Interviewer: What surface of the target does this nanobody cover?

Designer: A patch of helices and loops, including the C-terminal tail, on an STI1 domain-containing protein from Spiralia. Every structure and binding outcome here is a computed prediction, not a measurement.

Interviewer: The target sequence is: MKETTKAAVAYQKAMELDPNCQEAIDGYRKATMAESSDPESIKRRAMNDPEVQQILGDPAMQMILQQMSKEPAAVREHLKNPEIAAKIQKLMEMGIIAIH

The starting nanobody is: EVQLVESGGGLVQAGDSLRLSCTASGRTDSIEYVAWFRQAPGKEREFVSVISLKRGSTDYADSVRGRFSISADSAKNTVYLQMNSLKPEDTAVYYCAVSQMSLKALYVFAQFYGHWGQGTQVTVSS

In silico complex, binder last:
């Protein structure tokens, strides 16, 4: 059982009692972020995100992602291009890839 | 720098079992995911199964879930795909693929894999 599920419910109840309680708002955000790390949840969010789908359908991005999965160090060269860096950052923020 | 060799394909009858092997050589210590994809004649390459070598977690396409099982033997640098209850629609060339990039949710897409084997034919007759 995920401890964050119980915590999220507790913080949600606290926010219902006091919608302006920043501690409860921050706690809810932290607890739900832990749940959003679940691989199945990440997969559903990514597959339903139009921007992610556009990135994955872009032939240039497909070549870049394949190169990165073959040689992770190649990411440094691609990050020099602001448009490519933003798309890579979007994939990382969604938890789809992790780059070291 | 990573090389993959698939083996274990062949001609079998519906209901039979078959085990595919994918042996990796070269820089194998950096591999994050090993996946099987397949391509039937006239169709696009589709995801079959994946295993995370770092975590041991697995996933399967719905069409094979419950019938196929993926496992790894790190001592032999080999990943296996056990295919049970084979059907004619499982007929395809099966490819082993690896990614050195950490893939969390979209390991089902071929563009995230940088190294591929040559493929091994599996033919299931009725």
């Amino acid at each position: 059982m995920k401890e964050t599920t119980k915590a999220a419910v507790a913080y949600q109840k606290a926010m219902e009692l006091d919608p302006n309680c920043q501690e409860a708002i921050d706690g809810y955000r932290k607890a739900t972020m832990a749940e959003s790390s679940d691989p199945e949840s990440i997969k559903r969010r990514a597959m339903n995100d139009p921007e992610v789908q556009q990135i994955l359908g872009d032939p240039a991005m497909q070549m870049i992602l394949q190169q990165m999965s073959k040689e992770p160090a190649a990411v440094r060269e691609h990050l020099k291009n602001p448009e490519i860096a933003a798309k890579i950052q979007k994939l990382m923020e969604m938890g789809i890839i992790a780059i070291h | 720098e990573v090389q993959l060799v698939e083996s274990g394909g062949g001609l079998v009858q519906a209901g039979d079992s078959l085990r595919l092997s994918c042996t990796a050589s070269g820089r194998t210590d950096s591999i994050e995911y090993v996946a099987w994809f397949r391509q039937a004649p006239g169709k696009e390459r589709e995801f079959v199964s994946v295993i995370s070598l770092k975590r041991g977690s697995t996933d399967y396409a719905d069409s094979v879930r419950g019938r196929f099982s993926i496992s790894a033997d790190s001592a032999k640098n080999t990943v296996y795909l056990q295919m049970n209850s084979l059907k004619p629609e499982d007929t395809a060339v099966y490819y082993c693929a690896v990614s050195q990039m950490s893939l969390k949710a979209l390991y089902v897409f071929a563009q995230f894999y940088g190294h591929w084997g040559q493929g091994t034919q599996v033919t299931v007759s009725s």

Numbering runs sequentially along each chain, with no antibody scheme. The first change is Tyr113Arg, in the binder's CDR3 loop. Is it beneficial, detrimental or neutral?

Designer: The starting design has no reliable placement on the target, so Tyr113's contacts are unknown. The predicted effect is detrimental compared with the parent, meaning the best design so far. The variant cannot be placed either, so contacts offer no explanation.

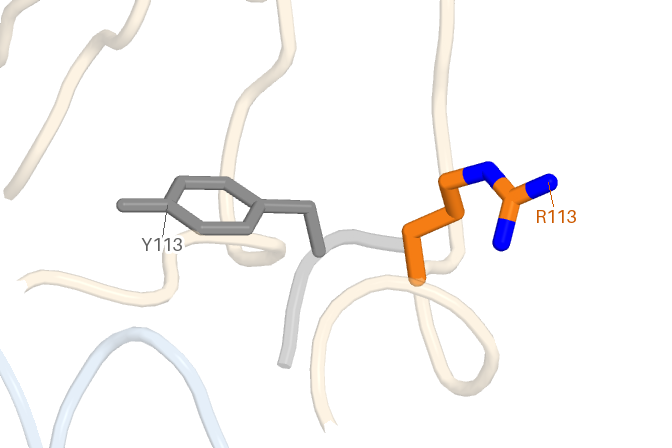
Tyr113Arg, with the old side chain gray and the new one orange; target residues are blue in close-ups, though none is near enough here. The close-ups each come from a single predicted structure, whose polar contacts are dashed; some don't hold up in repeat predictions, and the text doesn't count them.

Interviewer: How does Tyr113Trp change binding?

Designer: Replacing that same tyrosine with tryptophan boosts predicted binding, and this becomes the parent. The binder now has a defined position, with Trp113 grazing target Gln66 and Ser69. A broad aromatic ring may support the loop better than tyrosine or a flexible, charged arginine.

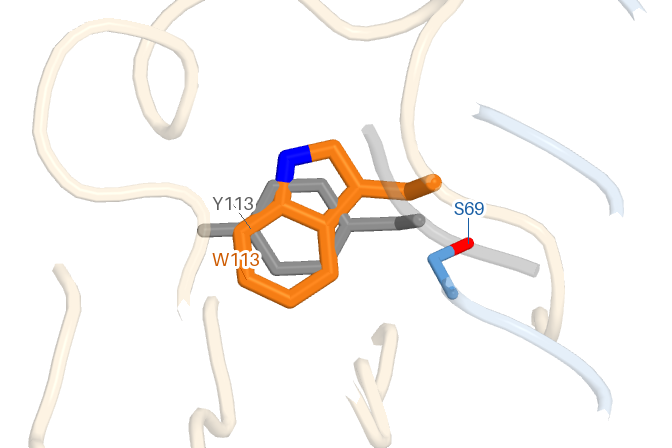
Tyr113Trp, with target Ser69.

Interviewer: Is Ser30Gln, in CDR1, worth pursuing?

Designer: Ser30 has no lasting contact with the target. Predicted binding is about unchanged, so the parent stays. Gln30 finds no partner either, which probably explains it, although binder Ala105 now meets target Lys43.

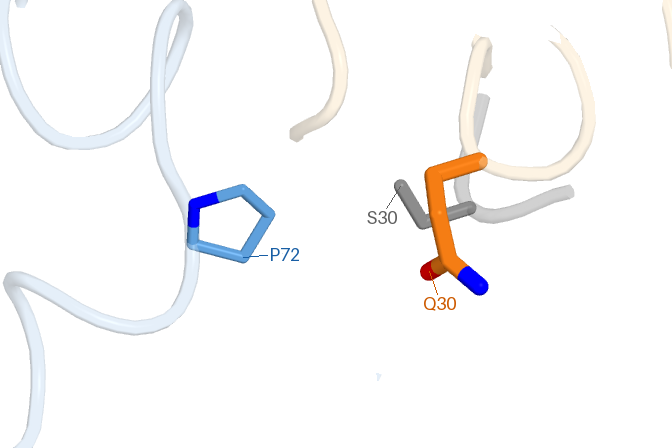
Ser30Gln, with target Pro72.

Interviewer: Would Gly114Ser, in CDR3, help or hurt?

Designer: The backbone of Gly114 hydrogen-bonds to target Ser69. Serine is predicted to hurt badly, and the binder loses its defined position. Glycine has no side chain and allows unusual backbone angles, and either property may be needed for this close approach.

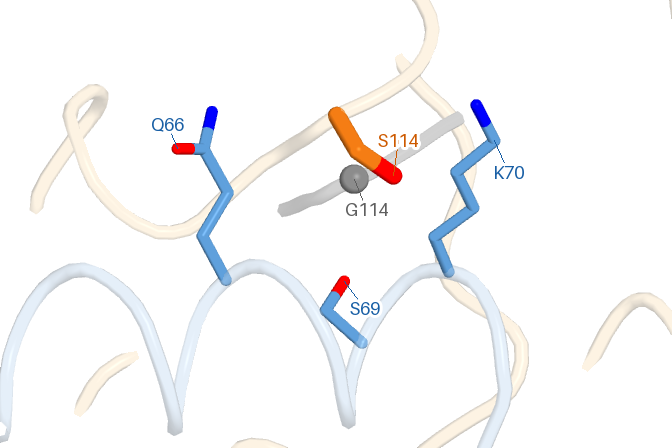
Gly114Ser, with target Gln66, Ser69 and Lys70.

Interviewer: Which label fits Tyr107Glu, also in CDR3?

Designer: Tyr107 makes no consistent target contact in this parent. The prediction is detrimental, with no dependable placement. The contacts don't explain why, though the aromatic ring might help organize the loop.

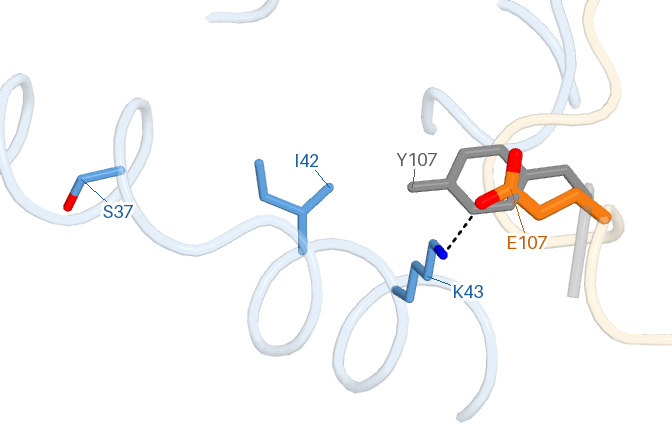
Tyr107Glu, with target Ser37, Ile42 and Lys43.

Interviewer: What does Ser99Asn do to binding?

Designer: Ser99, early in CDR3, just brushes target Ser69. The change sharply erodes predicted binding and leaves the complex uncertain. Asparagine is also polar but larger, so space may be tight here.

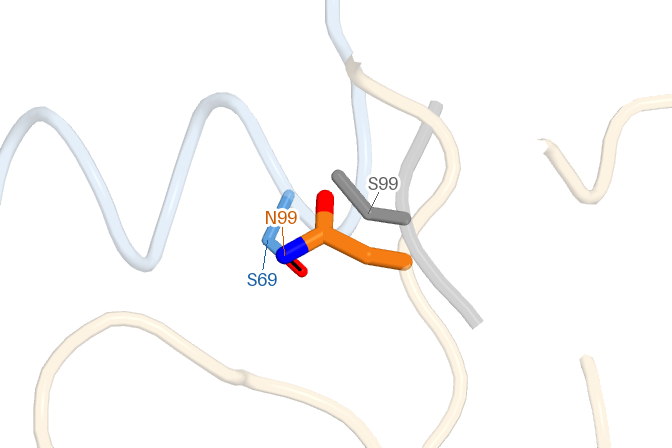
Ser99Asn, with target Ser69.

Interviewer: Is a variant combining Tyr107Trp, Phe112Leu and Gly114Leu worth pursuing?

Designer: All lie in CDR3. Tyr107 has no regular partner, Phe112 rests against target Leu56, Gln62 and Leu65, and the backbones of Phe112 and Gly114 both hydrogen-bond to target Ser69. No, it is predicted to bind far worse, without a settled position. Losing the glycine is a plausible cause, given the serine result, but this round cannot separate the changes.

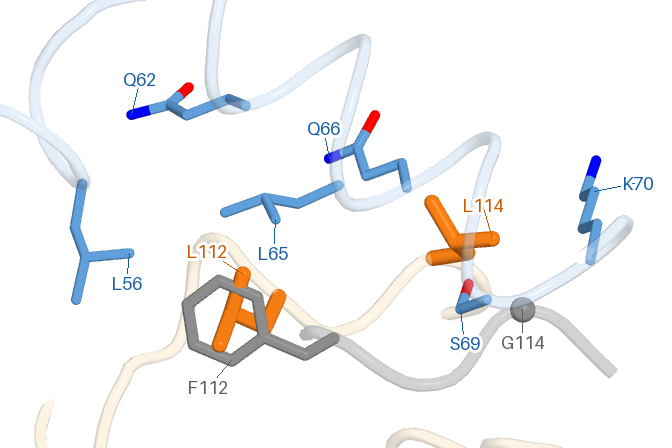
Phe112Leu and Gly114Leu, with target Leu56, Gln62, Leu65 and Ser69.

Interviewer: Would Arg27His, in CDR1, help or hurt?

Designer: Arg27 has no persistent target contact in this parent. Neither, really, according to the prediction, so arginine stays. His27 is similarly unengaged, which likely accounts for that. Elsewhere, binder Ala105 again picks up target Lys43.

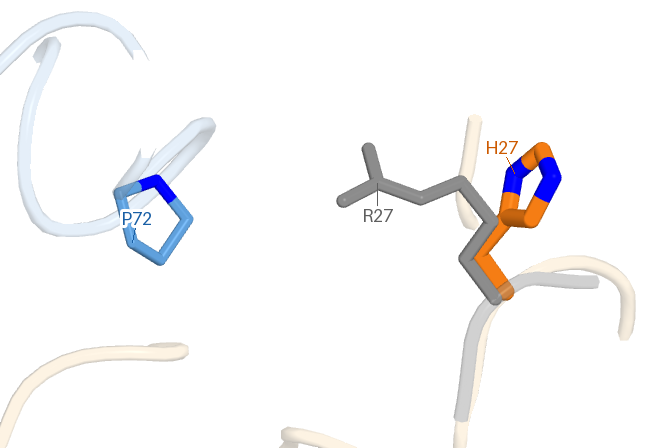
Arg27His, with target Pro72.

Interviewer: How would you label Arg55Ser, Gln100His and Lys104Gly together?

Designer: Arg55, in CDR2, has no stable target contact. In CDR3, Gln100 shares a backbone-to-backbone hydrogen bond with target Ser69 and leans on Pro72, while Lys104 lies along the target's tail from Gly95 to Ala98. The set is predicted to be detrimental, and the placement becomes unreliable. Glycine could remove packing against the tail and loosen the loop, but no single change can be blamed.

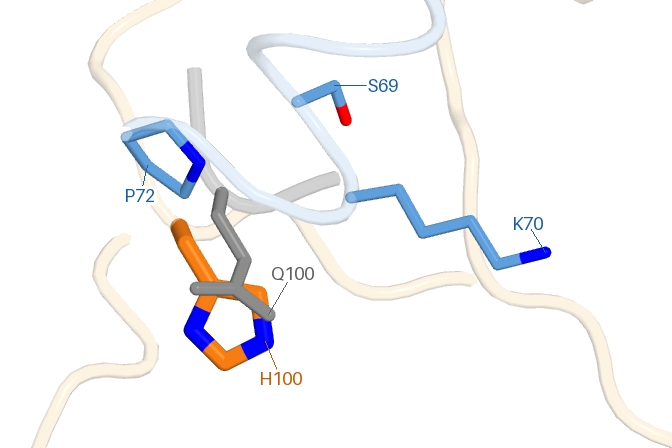
Gln100His, with target Ser69, Lys70 and Pro72.

Interviewer: How does Gln100His alone affect binding?

Designer: Gln100 starts with those same contacts to target Ser69 and Pro72. Histidine greatly boosts predicted binding and is carried forward. It keeps the backbone bond and nestles against target Ser69, Lys70 and Pro72, while binder Ala105 gains contact with target Lys43. Its flat ring probably fits this helix end well. The previous loss therefore seems to involve Arg55Ser, Lys104Gly or both.

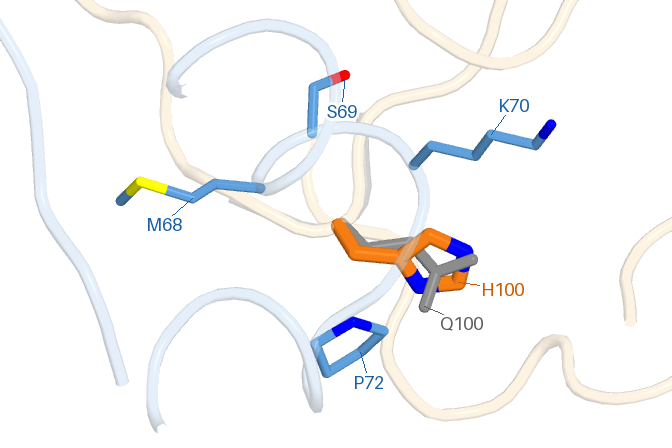
Gln100His, with target Met68, Ser69, Lys70 and Pro72.

Interviewer: Is Gly114Leu by itself worth pursuing?

Designer: Gly114 still bonds to target Ser69 through its backbone. No, predicted binding is far worse, with no trustworthy arrangement of the pair. Both polar serine and hydrophobic leucine fare badly, suggesting that the issue is room or backbone shape.

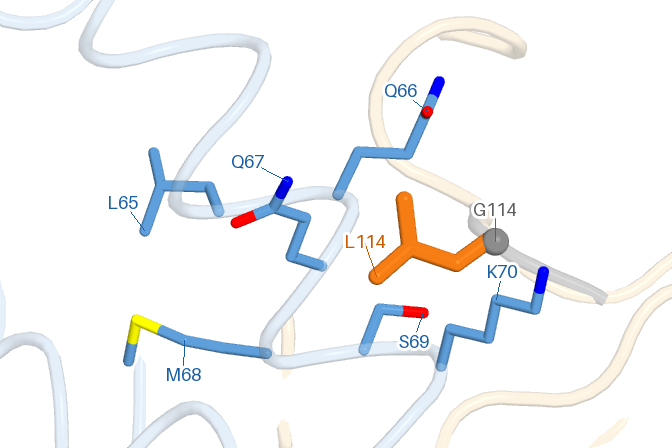
Gly114Leu, with target residues Leu65 through Lys70.

Interviewer: Would Lys54Arg, in CDR2, help or hurt?

Designer: Lys54 has no firm contact with the target. Arginine is predicted to help, and it joins the parent. Arg54 lies against the target's own His100, its terminal residue. The charge is the same, so the gain likely comes from arginine's longer reach and flat guanidinium group.

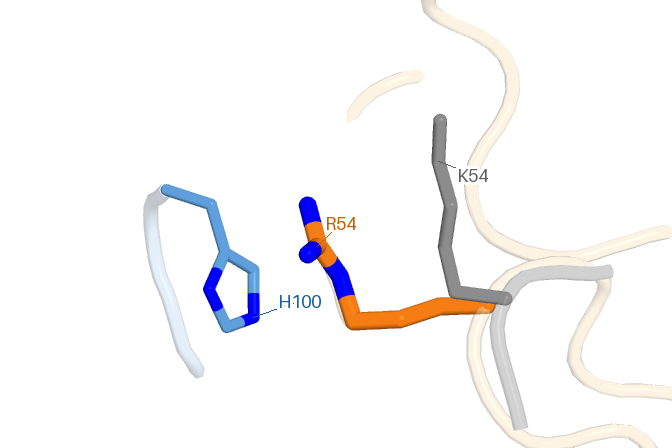
Lys54Arg, with target His100.

Interviewer: Is Lys104Arg beneficial, detrimental or neutral?

Designer: Here Lys104 contacts target Gly95, Ile97 and Ala98. The prediction is neutral, so lysine stays. Arg104 touches target Ile97 and Ala98 and pairs its backbone with that of Ile96, but a salt bridge this parent makes between binder Arg27 and target Glu71 disappears. The effects may cancel, or either long, basic side chain may serve.

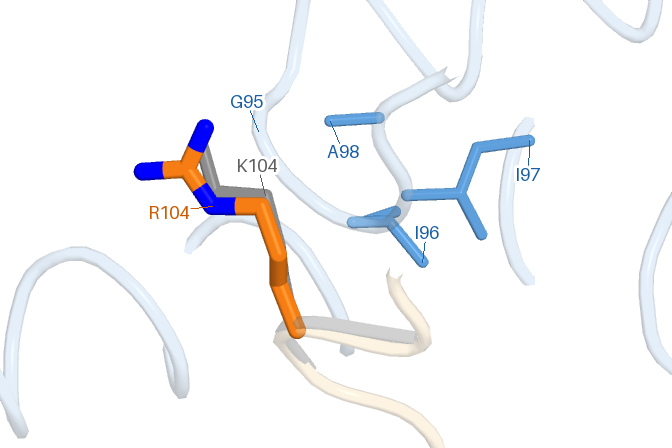
Lys104Arg, with target Gly95, Ile96, Ile97 and Ala98.

Interviewer: What does Leu106Glu, in CDR3, do to binding?

Designer: Leu106 sits among target Leu56, Ile96 and Ile97. Glutamate severely erodes predicted binding, and no clear placement survives. Burying a negative charge among those hydrophobic side chains probably strips away its water with nothing to compensate.

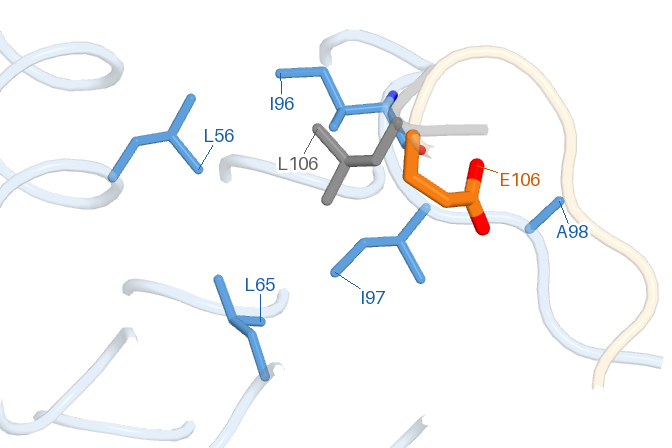
Leu106Glu, with target Leu56, Leu65, Ile96 and Ile97.

Interviewer: Is the combination of Glu32Ala, Met101Ile and Phe109Tyr worth pursuing?

Designer: Glu32, in CDR1, skims target His100. In CDR3, Met101 contacts target Leu65, Met68, Ser69, Ile97 and Ile99, while Phe109 has no regular partner. Yes, it is predicted to bind better, and all three enter the parent.

Ala32 still skims target His100, Ile101 rests on target Met68 and Ser69, and Tyr109 lightly touches target Met47. Elsewhere, binder Arg54 gains a hydrogen bond to target His100, and binder Ser99 settles against target Ser69. Binder Lys104 lets go of target Ala98 but pairs backbones with Ile96. The loops may be seating better overall, though no individual change can take the credit.

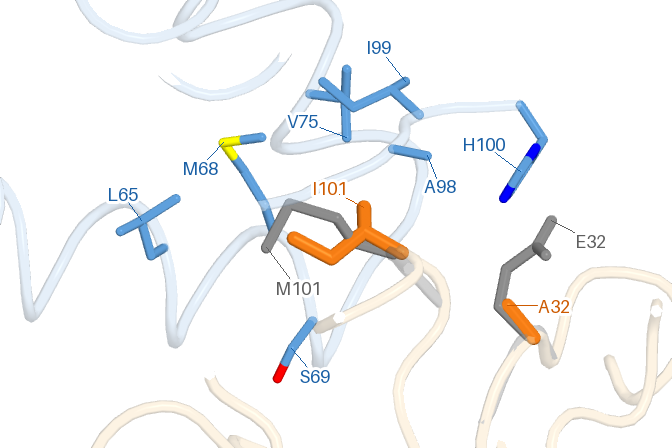
Met101Ile and Glu32Ala, with target Leu65, Met68, Ser69, Ile99 and His100.

Interviewer: Would Gln111Tyr, in CDR3, help or hurt?

Designer: Gln111 hydrogen-bonds to target Gln66 through its backbone. Neither, in the prediction, so the parent stands. Tyr111 keeps that bond and adds packing against target Gln62 and Gln66, but binder Phe112 loses target Leu56. One contact seems to be traded for another.

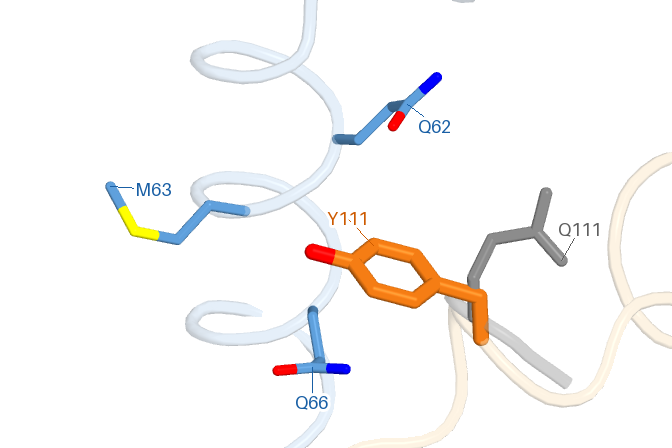
Gln111Tyr, with target Gln62, Met63 and Gln66.

Interviewer: Which label suits Ser102Leu, Leu103Ile and Phe112Val together in CDR3?

Designer: Ser102 lies against target Ala98, pairs backbones with it, and hydrogen-bonds to target His100. Leu103 grazes target Ile96 and Ile97. Phe112 covers target Leu56, Gln62 and Leu65, its backbone bonded to Ser69. The prediction is strongly detrimental, and the binder cannot be reliably placed. Leucine lacks serine's hydroxyl and valine lacks phenylalanine's reach. Either could matter, but none of the three is isolated.

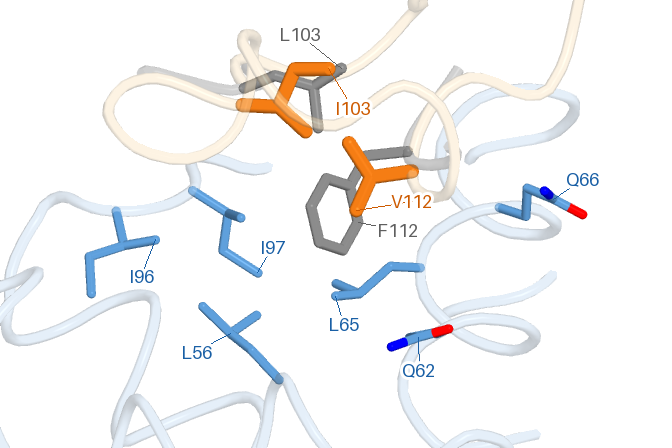
Phe112Val and Leu103Ile, with target Leu56, Gln62, Leu65, Ile96 and Ile97.

Interviewer: How does Tyr107Asn change binding?

Designer: In this parent, Tyr107 hydrogen-bonds to target Lys43. Asparagine erodes predicted binding and is not kept. Asn107 holds no lasting contact, and binder Lys104 loses its backbone bonds to target Lys43 and Ile96, though it now rests against Ile96. Since glutamate also sets the design back, tyrosine's long aromatic side chain may brace this stretch of the loop.

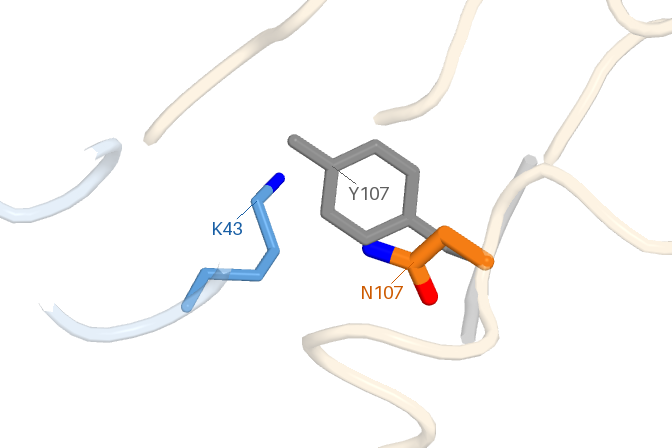
Tyr107Asn, with target Lys43.

Interviewer: Which design is best overall?

Designer: The one carrying Glu32Ala, Lys54Arg, Gln100His, Met101Ile, Phe109Tyr and Tyr113Trp. It is predicted to bind far better than the start, with a confidently modelled interface.

Its sequence is: EVQLVESGGGLVQAGDSLRLSCTASGRTDSIAYVAWFRQAPGKEREFVSVISLRRGSTDYADSVRGRFSISADSAKNTVYLQMNSLKPEDTAVYYCAVSHISLKALYVYAQFWGHWGQGTQVTVSS

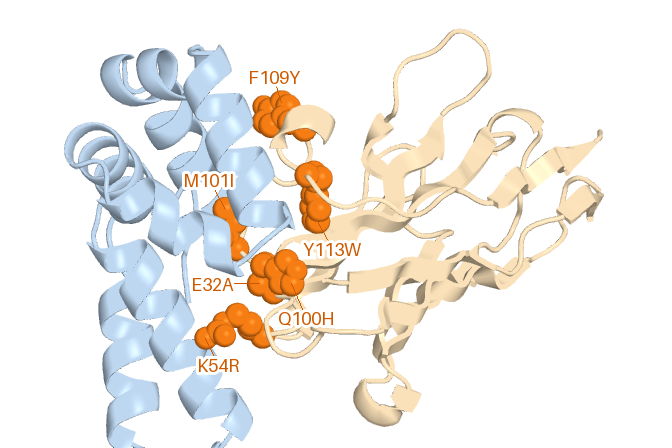
The whole final complex, with the target pale blue, the binder pale orange and side chains that differ from the start as orange spheres.

Interviewer: What does this target want from a binder?

Designer: The predictions favor a CDR3 that spans the target's helices and tail. Target Ser69 is the hub, hydrogen-bonding to the backbones of binder His100, Phe112 and Gly114. Around it, the favored binder residues are a small serine at 99, histidine at 100, tryptophan at 113 and glycine at 114.

Hydrophobic binder residues carry much of the packing: Leu106 against target Met47, Leu56, Ile96 and Ile97, Phe112 against target Leu56 and Leu65, and Ile101 against target Met68. Binder Ser102, Lys104 and Ala105 pair their backbones with the tail. At the edges, the predictions favor arginine at 54 to reach target His100 and tyrosine at 107 to reach target Lys43.

They disfavor adding a side chain at binder position 114, or placing asparagine at 99, glutamate at 106, shorter polar residues at 107 or arginine at 113. Shrinking Phe112, enlarging Ser102 and stripping Lys104 of its side chain look risky too, although that evidence comes only from combined changes.